# A nanobody against an AraC family regulator from Prevotellaceae

The surface covered by this nanobody (VHH) was a largely helical face of an AraC family transcriptional regulator from Prevotellaceae. It mixed aromatic and aliphatic side chains with charged groups and the exposed backbone of a short turn.

Target sequence: MEKDSNEKKAPAYLTKISSETFDKLKEQLLQLMVVEKKYRDRHFTAKKLAEALHTNTRYVSIVLNVRYHLNYSQFVNRLRIEEAMALLADKRYAGLRMDEISDMVGFANRQSFYRAFQLYTGVTPRQYQANYIQP

Starting nanobody: QVQLVESGGGLVQPGGSLRLSCAASGFTFRFSVMSWVRQAPGEGFEWVSSIGVGGNTYDGDSAKGRFTTSRDDAKNTLYLQMSNLQPEDTGVYYCATGGSFGIPELFKSWGQGTQVTVSS

Here is the predicted structure of the unmutated complex.
Amino acid sequence: MEKDSNEKKAPAYLTKISSETFDKLKEQLLQLMVVEKKYRDRHFTAKKLAEALHTNTRYVSIVLNVRYHLNYSQFVNRLRIEEAMALLADKRYAGLRMDEISDMVGFANRQSFYRAFQLYTGVTPRQYQANYIQP
Amino acid sequence: QVQLVESGGGLVQPGGSLRLSCAASGFTFRFSVMSWVRQAPGEGFEWVSSIGVGGNTYDGDSAKGRFTTSRDDAKNTLYLQMSNLQPEDTGVYYCATGGSFGIPELFKSWGQGTQVTVSS
């Protein structure tokens, strides 16, 4: 028999929301964060996301934890790093400083950008860029 | 064009082991974050693991303690060594790249997948 909808079984505290509600919130969350790129706004908090989805931060946390095993900051930072990787590989942006790339993708400062980038890719932004800009 | 071709799937008894391979071409493999994703029958995609450019591995809950992800950059090949397989591990296993690990909806390129069936 299928598990709860098309997700693996949720922890006991999460069984109080329907699979239909969960899937709807997930799709709306991805629309805002991935398609509309709200991660670029460093002031776009979990609370603002919940408000935009007409729900609460608990339900936002449930979706992120159950589907992705991430908290809000981790989820947002992964989206930011994915875009940063694309910018660093693009010769059109080769003249930008690391703090400018950091700001474009929504990090508050260069140190947070470097820390997240290394955590998620295993290399520094400069090491990553060197693979695409220099022979 | 990006190509990802998985192999090594098959039928195995509970407690058994399999090693999956993903042959990659059409992009610079050594500069890419590579991921394994699986889909059980009638289920959505579940992120299994990723391996970064620097060789760091990142495991989803299903992989911790049982699966080991590795890469051979000279051969453009991604590997998944699976051990102590259980019926719940049954599904199609995909190799993917081009997105943020842990978020399968973002992966840009996927292989065709290889079937893993764990049954007594």

All structures and binding changes described here were computed, and none came from a laboratory measurement. Residues are numbered sequentially along each chain, without an antibody numbering scheme.

In the starting model, the binder's CDR1 lay against target Asn131 and Tyr132, and CDR2 followed the target from Leu119 to Val123. CDR3 covered target Tyr68, Phe75 and Arg78 and reached Lys26 and Arg67. Each trial mutated the binder and was compared with the best design so far.

## The CDR loops across the helical face

Trial 1 changed Gly52 to Asn and Leu106 to Phe, and the model predicted essentially unaltered binding. In CDR2, Gly52 had only grazed target Thr121, whereas Asn lay against Tyr120 and Thr121 and hydrogen bonded to their backbone. In CDR3, Phe106 kept the contact with target Val34 and also reached Leu79. The pose shifted, and the added contacts brought no net benefit, so neither mutation was kept.

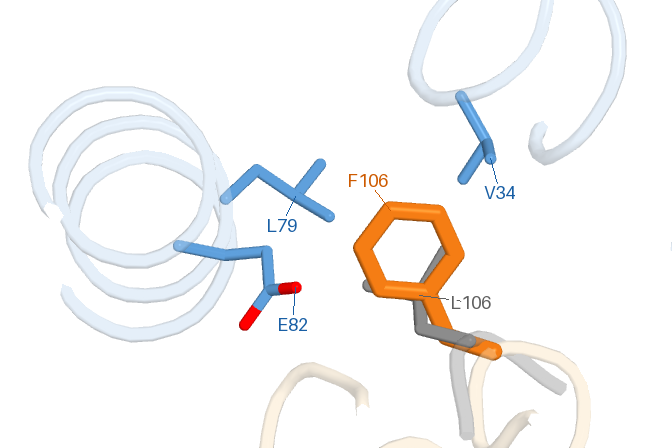
Leu106 to Phe near target Val34, Leu79 and Glu82, with the old side chain gray, the new one orange and target residues blue. These views use one predicted model apiece and draw its polar contacts as dashes; only those that persist from model to model count as bonds in the text.

Trial 2 combined Phe31 to Leu, Ser100 to Thr and Phe101 to Leu, and the variant was predicted to gain affinity. Leu31 in CDR1 still rested on target Asn131 and Tyr132, and its backbone gained a hydrogen bond to Tyr128. Thr100 lacked the serine's bond to the backbone of target Arg78 in this model, but touched Leu79 as well as Arg78. Leu101 retained the phenylalanine's contacts and added a backbone hydrogen bond to target Tyr120. Trimming the rings may have let the loops settle closer, though no mutation could be credited alone. All three were carried forward.

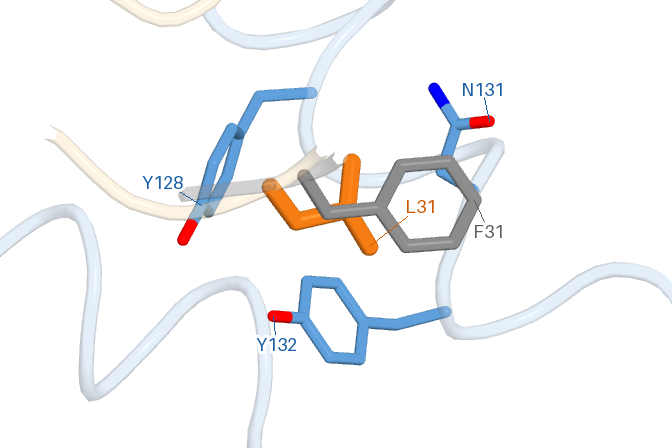
Phe31 to Leu beside target Tyr128, Asn131 and Tyr132.

Trial 3 changed Leu101 to Glu and Ile103 to Val, and the modelled binder appeared to hold the target less tightly. Glu101 kept the backbone hydrogen bond to target Arg78, but lost the leucine's packing against it and all contact with Tyr120. The shorter Val103 still met target Tyr68 and Phe75, while binder Thr100 slipped off Leu79. Thinner nonpolar packing along CDR3 was a plausible cause, and the pair was dropped.

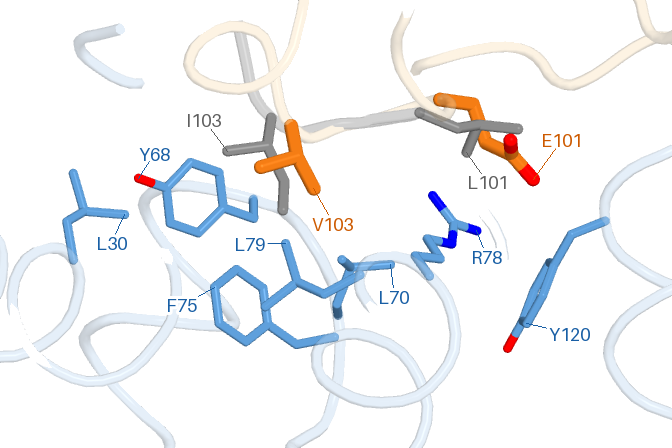
Ile103 to Val and Leu101 to Glu among target residues including Tyr68, Phe75, Arg78 and Tyr120.

Trial 4 paired Tyr58 to His with Leu101 to Glu, which was predicted to leave the binder far better able to bind. His58 in CDR2 stayed against target Leu119 and Tyr120, keeping the tyrosine's hydrogen bond to the Leu119 backbone but not to that of Tyr120. This time Glu101 formed a salt bridge with target Arg78 and preserved the packing against Arg78 and Tyr120, although its backbone bond to Tyr120 was gone. Glutamate can suit such a site by offering both a short nonpolar stem and a negative tip. The contrast with trial 3 suggested that its value depended on the residues at 58 and 103, or that His58 supplied much of the gain. This became the best design so far.

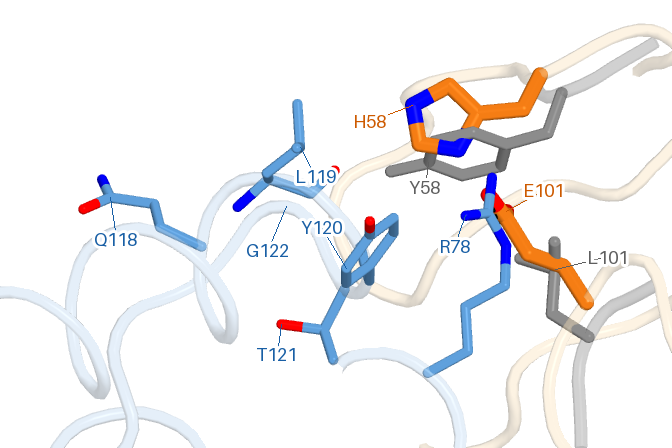
Tyr58 to His and Leu101 to Glu with target Arg78 and the stretch from Gln118 to Gly122.

## The turn around Thr121 and the Arg78 helix

Trial 5 introduced Asn56 to Thr, Gly102 to Arg and Lys108 to Arg, which together seemed to hurt predicted binding badly. Asn56 had hydrogen bonded to the backbone of target Leu119 and Gly122, but Thr merely brushed Gly122. Gly102 had hardly met target Tyr68, while Arg reached Leu70 and brought a positive charge close to Arg78. Arg108 preserved the salt bridge to target Glu82. Binder Arg30, His58 and Thr100 also lost contacts. Charge repulsion and the missing hydrogen bonds were both likely costs, and the variant was set aside.

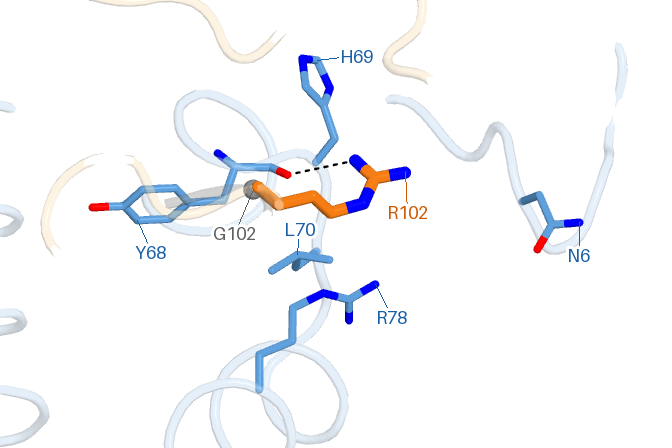
Gly102 to Arg near target Tyr68, His69, Leu70 and Arg78.

In trial 6, the lone mutation Val53 to Trp gave a prediction of greatly impaired binding. Valine had sat against target Val123 and Tyr128 while its backbone paired with that of Thr121. Tryptophan extended to Gln127 and Asn131, but the backbone pairing disappeared. Binder Val33 also left target Met85, Asn56 lost its bond to Gly122, and Glu101 left Tyr120. The large ring probably propped the binder away from the turn, and Val53 stayed.

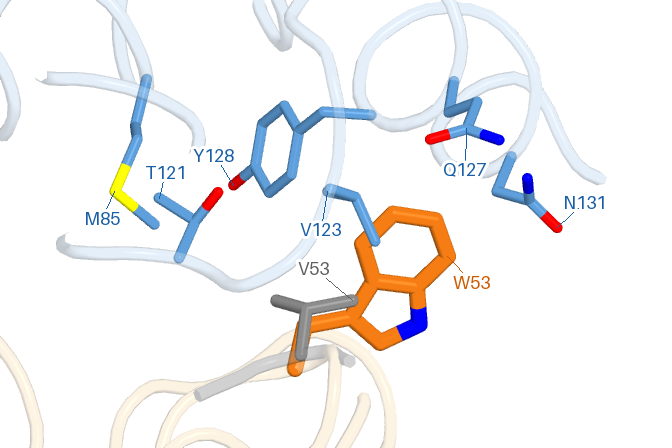
Val53 to Trp with target Thr121, Val123, Gln127, Tyr128 and Asn131.

Trial 7 combined Gly54 to Thr, His58 to Phe and Gly98 to Tyr, and the variant was expected to lose much of its affinity. It could not be placed reliably on the target, so its contacts offered no explanation. Beforehand, Gly54 had bonded backbone to backbone with target Thr121, His58 had bonded to Leu119, and Gly98 had skimmed Glu82. Phenylalanine cannot make histidine's side-chain hydrogen bond, and either glycine replacement might have strained a loop. None was retained.

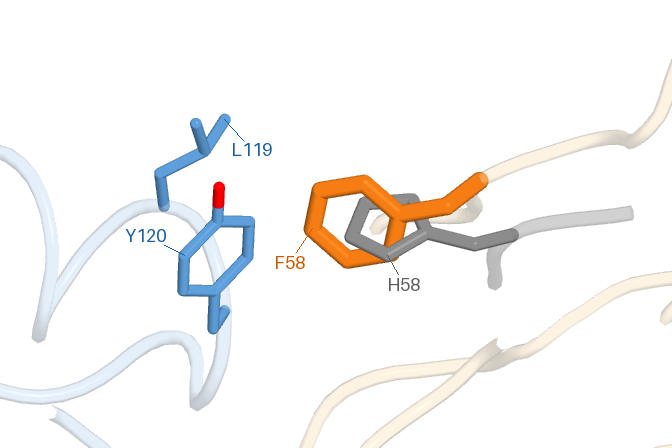
His58 to Phe beside target Leu119 and Tyr120.

With Gly54 to Arg, Gly99 to Asn and Thr100 to Val in trial 8, the binder appeared in the model to bind far less tightly. Arg54 traded the backbone pairing with target Thr121 for a bond to the Gly122 backbone and contact with Gly122 and Val123. Asn99 turned a marginal contact with target Glu82 into a backbone hydrogen bond. Thr100, which in the best design so far touched target Arg78 and bonded to its backbone, gave up both interactions as valine, which has no hydroxyl. Binder Asn56 lost its bond to Gly122, and Glu105 its salt bridge to Lys26. The new bonds apparently did not compensate, and the set was discarded.

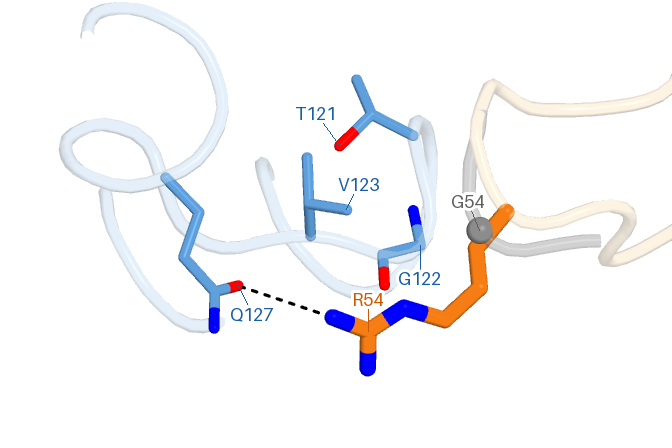
Gly54 to Arg with target Thr121, Gly122, Val123 and Gln127.

Trial 9 changed Asn56 to Leu and Thr100 to Phe, leaving a binder predicted to be much less able to bind. Leu56 made only glancing contact with target Leu119, without the asparagine's bonds to the turn. Phe100 lay against target Arg78 and Leu79 but could not bond to the Arg78 backbone. Both mutations removed a polar group that had satisfied the target's main chain, which probably outweighed the added nonpolar contact. Neither was kept.

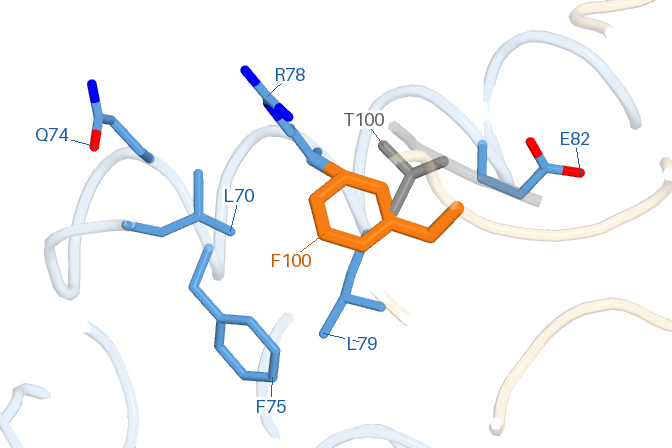
Thr100 to Phe near target Phe75, Arg78, Leu79 and Glu82.

In trial 10, Arg30 to Gln with Gly54 to Ala looked very harmful to computed binding. Arg30 in CDR1 had hydrogen bonded to target Asn131, whereas the shorter glutamine found no lasting partner. Ala54 kept the backbone pairing with target Thr121 and added contact with Gly122, but binder Asn56 lost its bond to Gly122 and Glu101 left Tyr120. Even a methyl group may have disturbed the turn, although its effect could not be separated from the loss of Arg30. Both mutations were dropped.

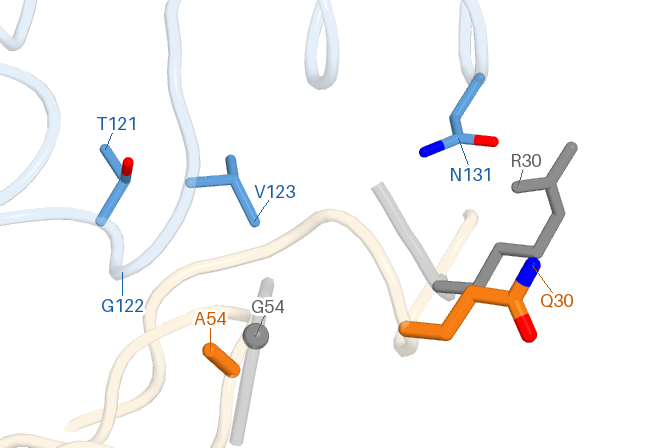
Gly54 to Ala and Arg30 to Gln with target Thr121, Gly122, Val123 and Asn131.

Trial 11 tested Gly52 to Tyr alone, and the model reported severely impaired binding. Where glycine had scarcely reached target Tyr120 and Thr121, tyrosine pressed against both and against Met85. Binder Leu31 gained a backbone bond to target Tyr132, but Val53 lost its pairing with Thr121 and its contact with Val123, and Arg30 released Asn131. Since Asn52 had been tolerated in trial 1, albeit in another background, the likely problem was the bulk of the ring. Gly52 remained.

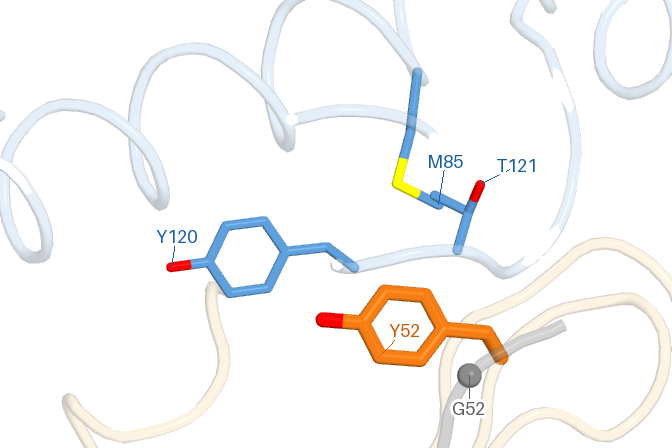
Gly52 to Tyr with target Met85, Tyr120 and Thr121.

## CDR3 and the surface from Tyr68 to Glu82

Trial 12 changed only Gly99 to Lys, and the variant was predicted to lose a great deal of affinity. Despite its opposite charge, lysine formed no salt bridge with target Glu82 and stayed as marginal a contact as glycine. Binder Glu101 came away from target Tyr120. The contacts did little to explain so large a loss, though CDR3 may have depended on glycine's backbone freedom here. The mutation was not kept.

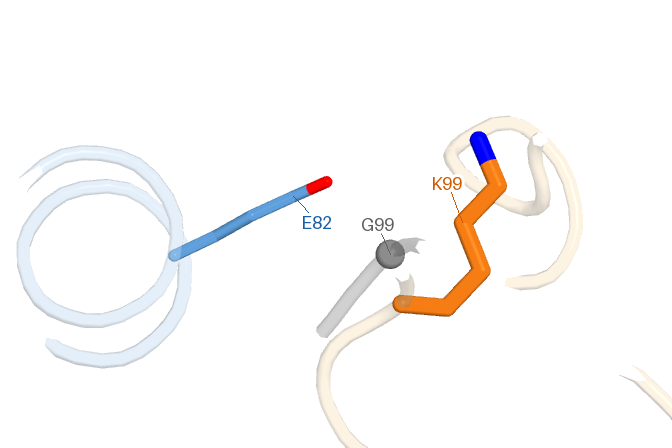
Gly99 to Lys beside target Glu82.

With Leu31 to His, His58 to Ile and Glu105 to Tyr in trial 13, modelled binding appeared far weaker. No dependable placement emerged, so only the earlier contacts could be read. Leu31 had rested on target Asn131 and Tyr132, and His58 on Leu119 and Tyr120. Glu105 had formed salt bridges with target Lys26 and Arg67, hydrogen bonded to Tyr68 and touched Leu30. Losing its charge was a plausible cause, as was losing the histidine's hydrogen bond. All three were discarded.

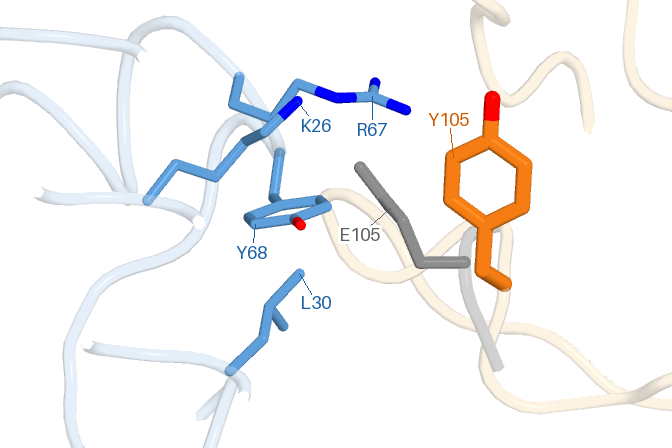
Glu105 to Tyr, with the variant laid onto the earlier design's pose, near target Lys26, Leu30, Arg67 and Tyr68.

Trial 14 combined Gly52 to Lys, Glu101 to Asn and Ile103 to Leu, and was expected to leave the binder far less able to bind. Lys52 filled the space beside target Tyr120, Thr121 and Gly122 and bonded to the Leu119 backbone. Meanwhile binder Gly54 lost its pairing with Thr121, Val53 left Tyr128 and Val33 left Met85. Neutral Asn101 stayed on target Arg78 but gave up the salt bridge and the Tyr120 contact. Leu103 met target Tyr68 and Phe75 as isoleucine had. Crowding in CDR2 and the lost charge pair were the likelier costs, and the variant was dropped.

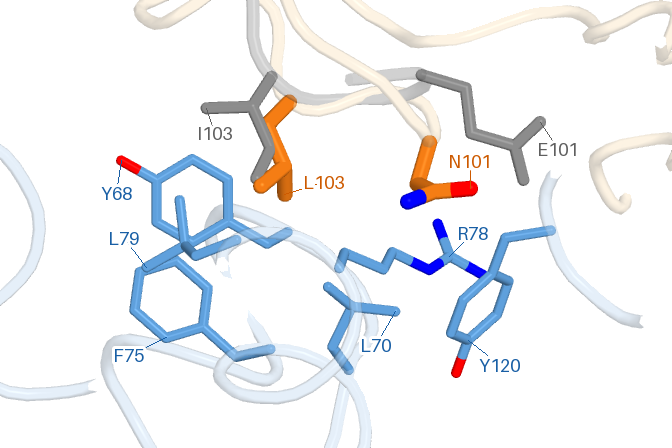
Ile103 to Leu and Glu101 to Asn with target Tyr68, Phe75, Arg78 and Tyr120.

In trial 15, Leu106 to Ile on its own seemed to help predicted binding. Both side chains lay against target Val34 and Leu79, while binder Thr100 moved its packing from Arg78 to Tyr120. Isoleucine branches nearer the backbone and may have fitted this nonpolar spot more snugly, but the unchanged partners left the reason uncertain. The variant became the best design so far.

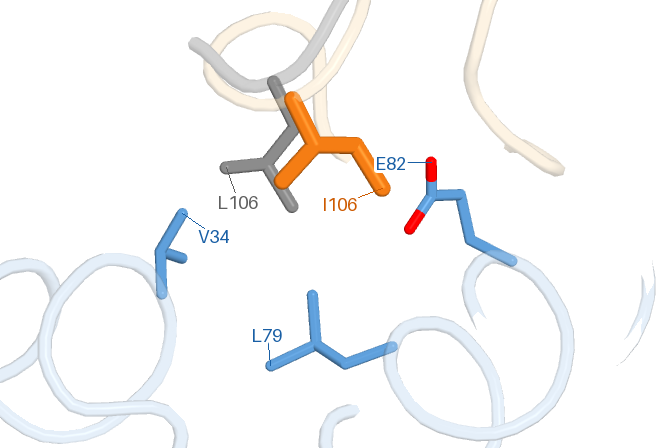
Leu106 to Ile near target Val34, Leu79 and Glu82.

Trial 16 changed Gly52 to Phe and Ile103 to Phe, and the model predicted heavily impaired binding. The variant found no convincing position on the target. Gly52 had sat at the edge of target Tyr120 and Thr121, and Ile103 had nestled among Tyr68, Leu70, Phe75 and Arg78. A ring at 52 had already been costly in trial 11, so this result could not show whether 103 would accept one. Neither mutation was retained.

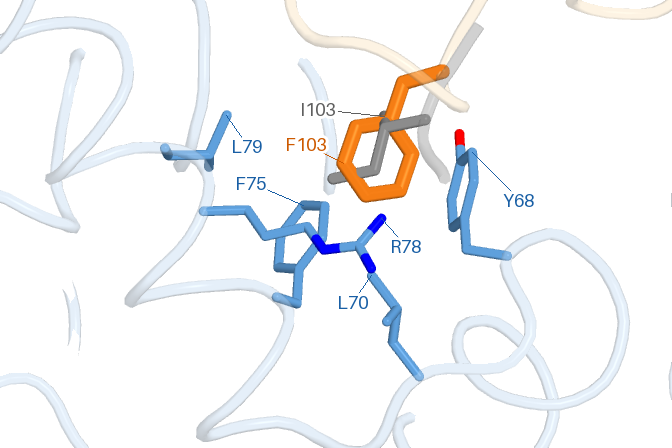
Ile103 to Phe among target Tyr68, Leu70, Phe75, Arg78 and Leu79.

## The complete interface

The best design overall came from trial 15. It differed from the start by Phe31 to Leu, Tyr58 to His, Ser100 to Thr, Phe101 to Glu and Leu106 to Ile. It was predicted to bind far better than the starting nanobody, with a confidently modelled interface.

Final nanobody: QVQLVESGGGLVQPGGSLRLSCAASGFTFRLSVMSWVRQAPGEGFEWVSSIGVGGNTHDGDSAKGRFTTSRDDAKNTLYLQMSNLQPEDTGVYYCATGGTEGIPEIFKSWGQGTQVTVSS

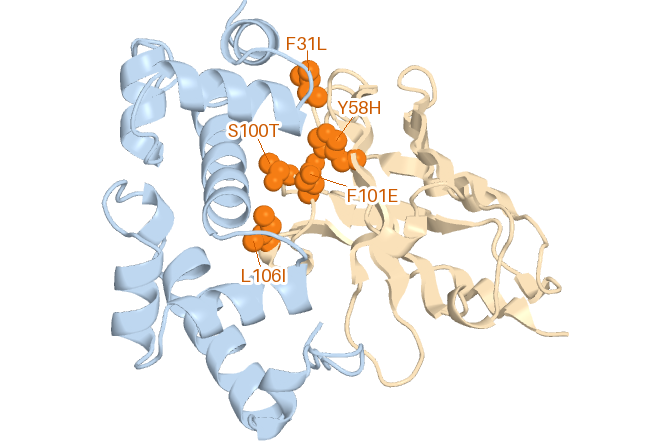
The whole final complex, with the target pale blue, the binder pale orange and the side chains that differ from the start as orange spheres.

## What the target wants from a binder

Along the target's Leu119 to Val123 stretch, the predictions favored a compact CDR2 that could meet the backbone. Binder Val53 and Gly54 paired with Thr121, Asn56 bonded to Leu119, and His58 covered Leu119 and Tyr120, with Gly52 leaving room beside them. In CDR1, the favored design had Arg30 bonded to target Asn131 and Leu31 against Asn131 and Tyr132.

In CDR3, the predictions favored medium-sized aliphatic side chains for the nonpolar patches: Ile103 against target Tyr68, Leu70 and Phe75, and Ile106 against Val34 and Leu79. Around these, binder Thr100 offered a small polar side chain to the Arg78 backbone. Opposite charges completed the interface, with binder Glu101 facing target Arg78, Glu105 facing Arg67 and Lys108 facing Glu82. Most of these preferences were inferred from combined mutations or from contacts.

The clearest things to avoid, each tested alone, were tyrosine at binder position 52, tryptophan at 53 and lysine at 99. Less directly, the predictions argued against replacing Gly54, removing the polar groups at 56 and 100, or placing a positive charge near target Arg78. Extra contacts tended not to pay when they displaced hydrogen bonds to the target's backbone.